# Substitutions in a minibinder against an HxlR-type protein

An arginine sits beside a tryptophan in a short loop of the target, an HTH hxlR-type domain-containing protein. Its long, positively charged side chain marks one edge of a site otherwise formed largely by helices bearing nonpolar residues.

Target sequence: MEVGTQAASAEWQGISDAFNTQCPARELLEHITGRWGILIMAALGAGPRRFSELHATIGGISEKMLSQTLRTLVRDGIVSRTVEPTTPPRVSYELTALGQGLTESMQHFLNWMRQHTPEVVAAQRRYDRQR

Starting minibinder, 81 residues: GLSPAERELELRRRLFYEALLKLFEFAFNGQDALKRVAKAKKAGKDSKSDEEAERRAWEILKKASKEYSKALDEYERAKRQ

All structures and changes in binding described here were predicted by a computational model, not observed in experiments.

In the starting design, the binder's first helix placed Leu23, Phe24 and Phe28 on a target patch comprising Ile38, Thr103, Met106 and Leu110, while its Glu25 formed a salt bridge with target Arg114. From the second helix, Trp58 lay against target Ala43, Thr57 and Ile58, Leu61 and Ser65 met target Leu39, and Tyr68 reached target Thr33 and Arg35. Each design was made from, and compared with, the current lead, meaning the best design up to that point.

## Design 1: E25D

Shortening Glu25 to aspartate was computed to be strongly unfavorable. The glutamate had paired with target Arg114, whereas the variant could not be placed reliably on the target. Aspartate keeps the charge but is one methylene shorter, so reach may have mattered in this setting, although no dependable structure confirmed that. The starting design remained the current lead.

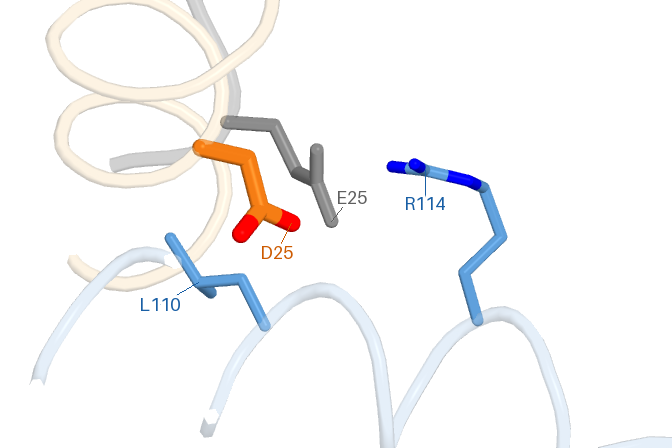
E25D laid onto the earlier design's pose, with the old side chain in gray, the new one in orange, and target Leu110 and Arg114 in blue. Only one of the repeated predictions is pictured each time, with dashes for its possible hydrogen bonds; a bond that most other predictions lack is treated as absent in the text.

## Design 2: E25D, F28L and Y68Q

Combining E25D with F28L and Y68Q made the binder much less likely to bind, by the model. No trustworthy complex emerged. Besides shortening the acid, the substitutions removed aromatic rings that had rested against target Thr103, Met106 and Leu110 on one side and Arg35 on the other. Their separate effects were unresolved, and none was kept.

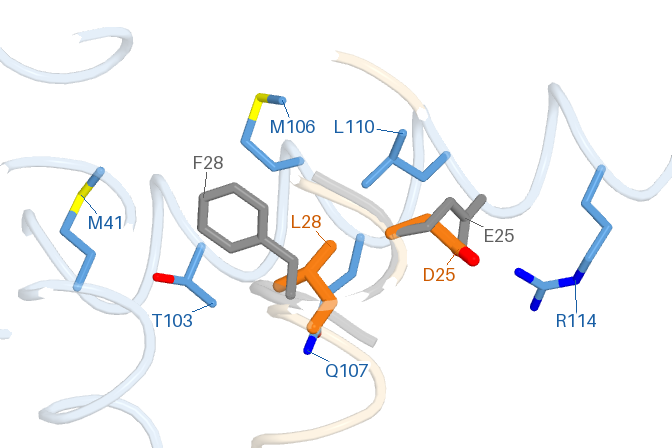
F28L and E25D overlaid on the earlier pose, near target Thr103, Met106, Leu110 and Arg114.

## Design 3: G30W

G30W, in the first helix, was predicted to be very helpful. Glycine had made no lasting contact, but tryptophan spread across target Ala42, Ala43 and Thr57. Such small residues leave room for a broad indole ring, and burying this surface probably drove the gain. Binder Phe28 and Gln31 also gained contacts, while the salt bridge to target Arg114 and hydrogen bonds to Gln107 and Asn111 disappeared. This design became the current lead.

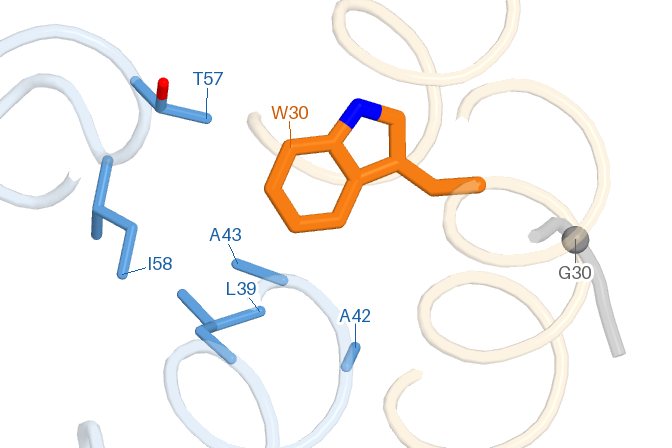
G30W beside target Leu39, Ala42, Ala43, Thr57 and Ile58.

## Design 4: W30F

Exchanging Trp30 for phenylalanine was predicted to be very harmful. The model no longer settled on a binding arrangement. Aromatic character alone thus seemed insufficient, perhaps because the smaller ring could not span target Ala42, Ala43 and Thr57 as the indole had. Trp30 stayed.

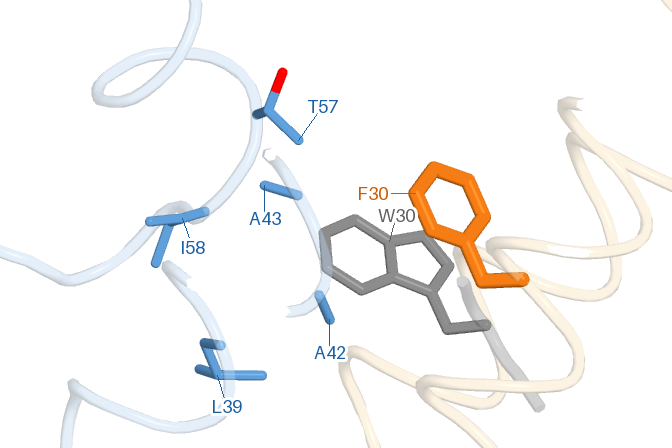
W30F with target Ala42, Ala43 and Thr57 among the surrounding residues.

## Design 5: Y68F

With Y68F in the second helix, the design was far less likely to bind, by the model. Tyrosine had hydrogen-bonded to the backbone of target Thr33 and leaned against Arg35, whereas phenylalanine only grazed Thr33. The two side chains differ by just a hydroxyl group, which suggests that its hydrogen bond held the ring in place. Tyr68 was retained.

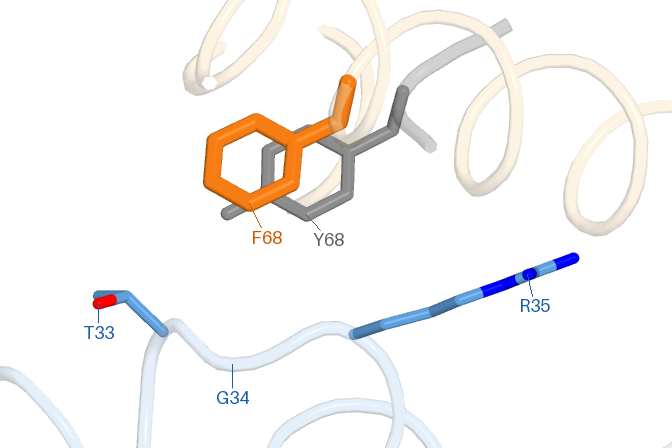
Y68F next to target Thr33, Gly34 and Arg35.

## Design 6: S65Y

The second-helix substitution S65Y was computed to be highly unfavorable. In the current lead, serine only brushed target Trp36 and Leu39. Tyrosine pressed against both and against Arg35, and it hydrogen-bonded to the Arg35 backbone, while binder Asp73 gained a salt bridge to that arginine. These apparently useful contacts did not explain the result. The substitution was dropped.

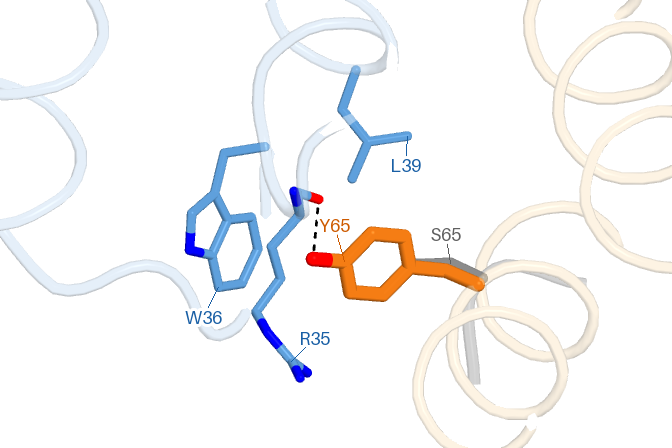
S65Y facing target Arg35, Trp36 and Leu39.

## Design 7: F28N

Replacing Phe28 with asparagine was predicted to be harmful. The ring had contacted target Ile38, Thr103, Med106, Gln107 and Leu110, of which asparagine kept only Gln107. A short polar amide was probably a poor partner for this largely nonpolar patch, since it is costly to remove from water. The current lead kept Phe28.

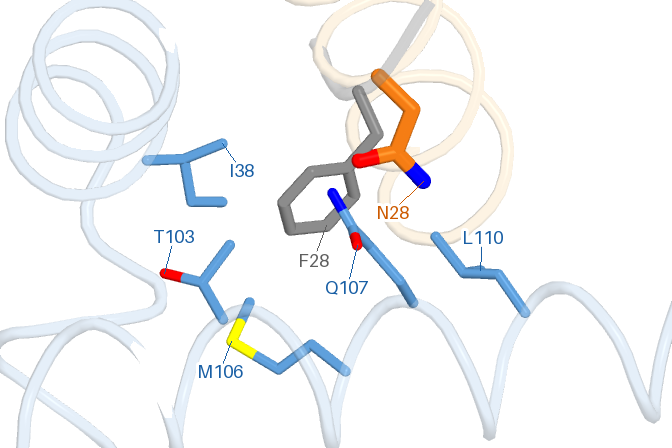
F28N among target Ile38, Thr103, Met106, Gln107 and Leu110.

## Design 8: L61S

L61S, in the second helix, was predicted to be harmless. Leucine had rested on target Leu39, which serine scarcely reached, and binder Phe28 lost touch with target Ile38 and Leu110. Binder Trp30 now met Leu39, however, possibly covering for the missing leucine. With no clear gain, the substitution was not carried forward.

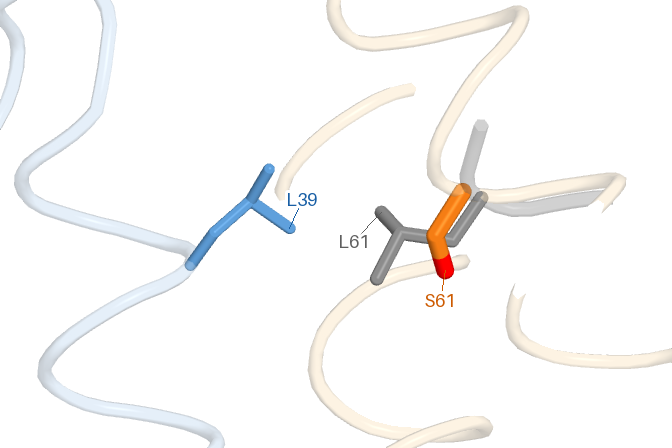
L61S opposite target Leu39.

## Design 9: F28Y, L61F and Y68D

Together, F28Y, L61F and Y68D were computed to be strongly unfavorable. The complex was too uncertain for its contacts to be read. Losing the bond from binder Tyr68 to target Thr33 was a plausible cause, given Y68F, but the added hydroxyl at position 28 or the larger residue at 61 could also have contributed. All were discarded.

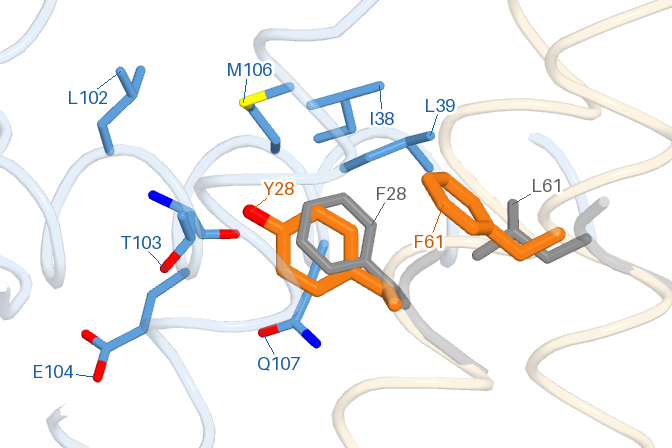
F28Y and L61F superimposed on the earlier pose, with target Ile38, Leu39, Thr103, Met106 and Gln107.

## Design 10: E76I

Predicted binding was essentially unchanged by E76I. Neither glutamate nor isoleucine made a persistent target contact from this position late in the second helix, so the new nonpolar side chain apparently had nothing on the target to bury. The current lead stood.

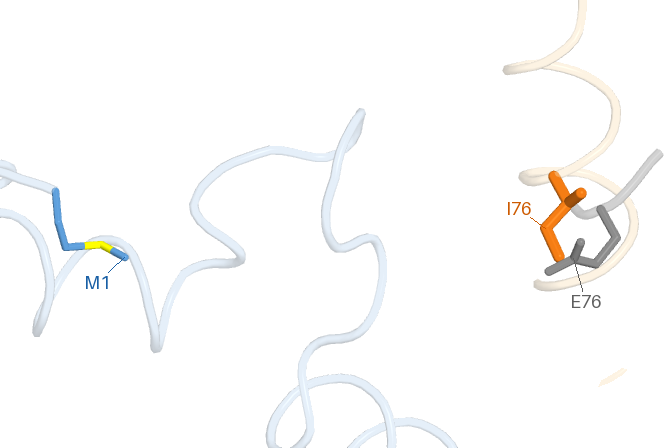
E76I shown with target Met1.

## Design 11: E76D

E76D was computed to be neutral. Aspartate preserved the charge and, like glutamate, found no regular partner on the target. Taken with the isoleucine variant, this suggested that neither charge nor shape mattered much here. Glu76 remained.

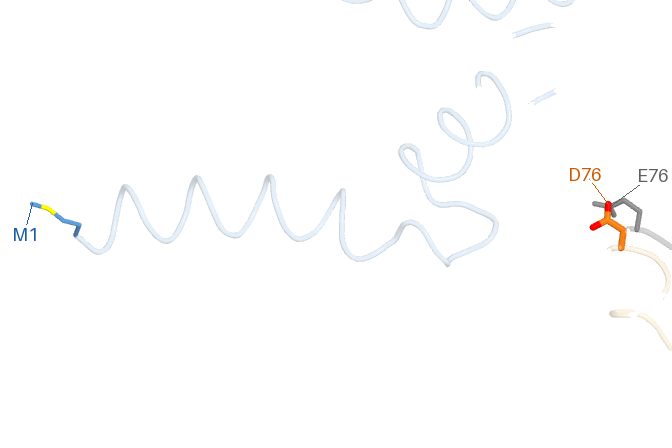
E76D shown with target Met1.

## Design 12: D32N, D73E and K79E

A design carrying D32N, D73E and K79E was about as likely to bind as the current lead, by the model. Binder Asp32 and Lys79 had only skimmed target Gln107 and Met1, respectively, and Asp73 had no stable partner. None of the replacements engaged the target, consistent with changes at the periphery, and none was adopted.

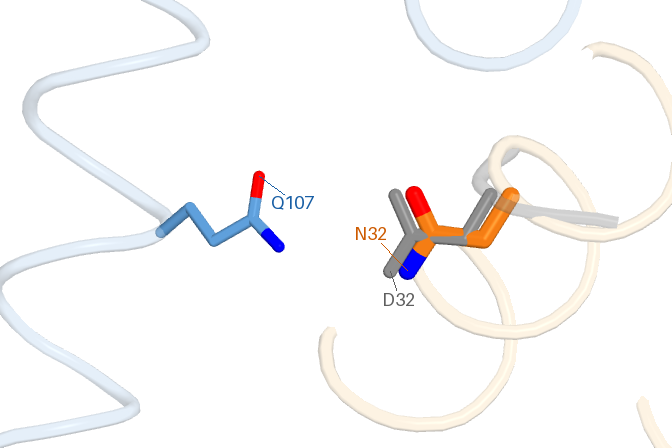
D32N near target Gln107.

## Design 13: S65H

The second-helix substitution S65H was computed to be favorable. Where serine had made only glancing contact, histidine settled against target Trp36 and Leu39 and hydrogen-bonded to the backbone of Arg35. Binder Asp73 also formed a salt bridge with Arg35.

Tyrosine had made very similar contacts with the opposite outcome, so these alone could not account for the gain. The more compact imidazole may have fitted beside the loop with less strain. This design, carrying Trp30 and His65, became the current lead.

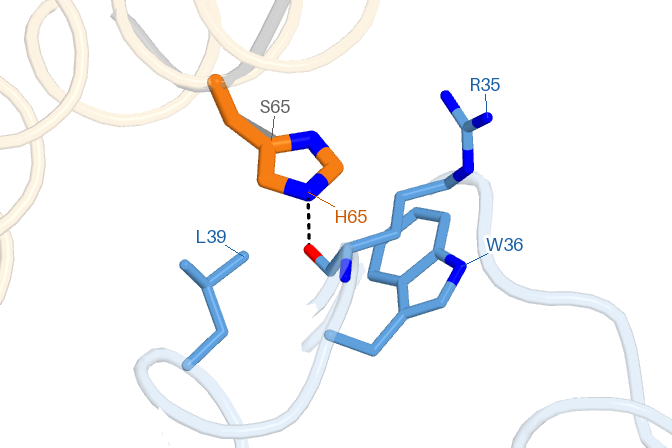
S65H facing target Arg35, Trp36 and Leu39.

## Design 14: L61V

Trimming Leu61 to valine made no appreciable difference to predicted binding. The smaller branched side chain still lay against target Leu39. As with serine, the full bulk of leucine appeared dispensable, but there was no advantage and Leu61 stayed.

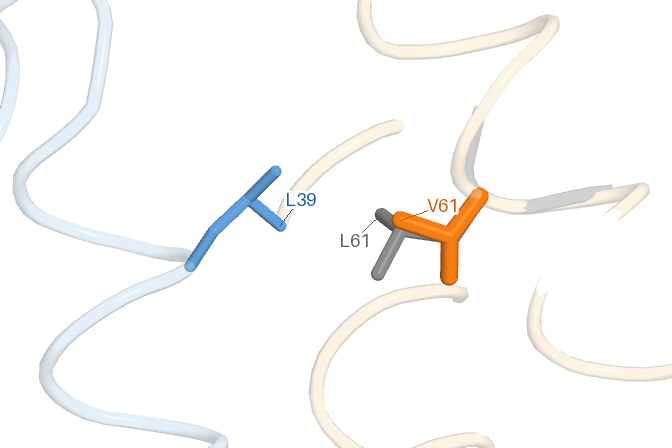
L61V opposite target Leu39.

## Design 15: E25D, F28A and L72F

As a group, E25D, F28A and L72F were predicted to be harmless. Alanine gave up the ring's contacts with target Thr103, Met106 and Leu110. Meanwhile, binder Asp25 formed a salt bridge with target Arg114, Phe72 met target Gly34, and Tyr68 gained a hydrogen bond to the Gly34 backbone.

Gains may have offset losses, although the effects were not separated. Aspartate could evidently reach Arg114 here, so its earlier predicted penalty seemed to depend on the surrounding sequence. The current lead was unchanged.

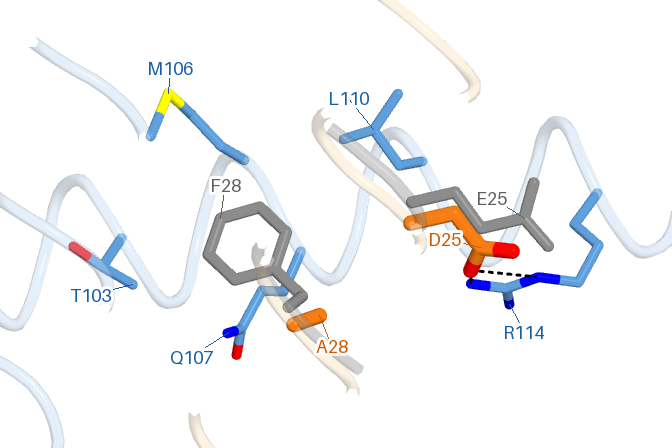
F28A and E25D with target Thr103, Met106, Gln107, Leu110 and Arg114.

## Design 16: F24M, F26V and Q31R

The first-helix substitutions F24M, F26V and Q31R made the design more likely to bind, by the model. Methionine preserved the contacts of Phe24 with target Ile38, Met106 and Leu110, and position 26 stayed out of the interface. Arginine lost glutamine's hydrogen bond to the backbone of target Ala42, but it lay along Ala42, Gly45 and now Ala46, and hydrogen-bonded to Gln107.

A long side chain with a polar tip suits such a shallow surface, making Arg31 a plausible contributor, though no variant isolated it. All three substitutions passed into the current lead.

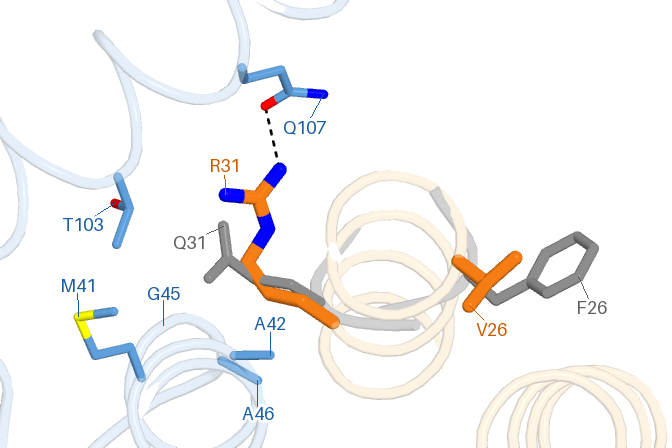
Q31R and F26V with target Ala42, Gly45, Ala46 and Gln107.

## Design 17: M24L

Changing Met24 to leucine was computed to be neutral. Leucine held on to target Ile38 but no longer reached Met106 or Leu110. A nonpolar contact with Ile38 may therefore have been enough at this position. Met24 was retained.

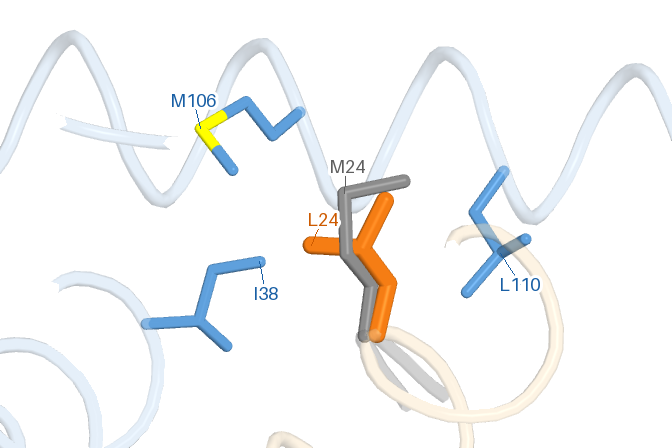
M24L beside target Ile38, Met106 and Leu110.

## Design 18: F28M, R31I and S69Q

The combination of F28M, R31I and S69Q was predicted to be harmful. Methionine contacted target Thr103 and Gln107 but not Met106 or Leu110. Isoleucine lost arginine's contact with target Ala46 and its hydrogen bond to Gln107. Glutamine touched target Arg35 without the hydrogen bond that serine had made. Any of these losses could have mattered, and the set was rejected.

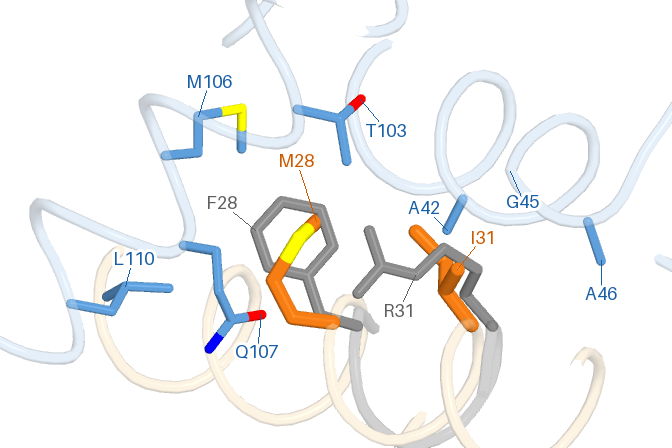
R31I and F28M with target Ala42, Ala46, Thr103, Met106, Gln107 and Leu110.

## The final design

The best design overall was design 16, which carried F24M, F26V, G30W, Q31R and S65H. It was far more likely to bind than the starting design, by the model, and its interface was predicted with confidence.

Final sequence: GLSPAERELELRRRLFYEALLKLMEVAFNWRDALKRVAKAKKAGKDSKSDEEAERRAWEILKKAHKEYSKALDEYERAKRQ

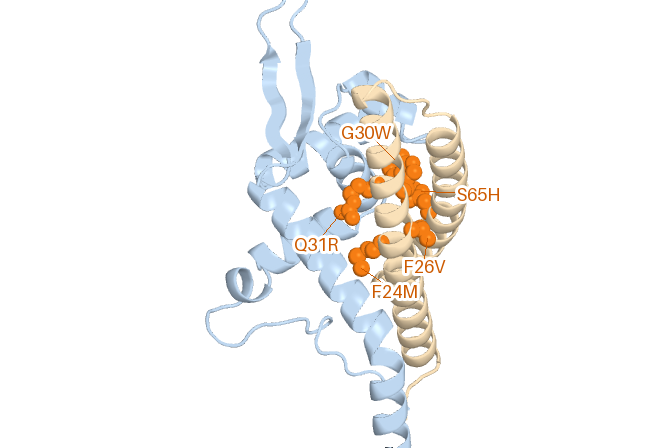
The whole final complex, with the target in pale blue, the binder in pale orange, and side chains that differ from the start as orange spheres.

## What this target wants from a binder

On the binder's first helix, the predictions favor tryptophan at position 30, covering target Ala42, Ala43 and Thr57. Nonpolar side chains at 24 and 28 suit the target's Ile38, Met106 and Leu110 patch, with methionine and leucine about equal at 24. Arginine at 31 can reach target Gln107, though it was favored only as part of a group.

On the second helix, they favor residues that hydrogen-bond to the target's backbone: tyrosine at 68 for Thr33 and Gly34, and histidine at 65 for Arg35. Binder Ser69 and Asp73 supply further polar partners for that arginine. Position 61 tolerates smaller residues, and the substitutions tried at 32, 76 and 79 offered no predicted gain.

The predictions argue against phenylalanine at 30 or 68, tyrosine at 65 and asparagine at 28, and against aspartate at 25 in the starting sequence. At this site, neither a conservative substitution nor a richer set of contacts guaranteed that predicted binding would be preserved.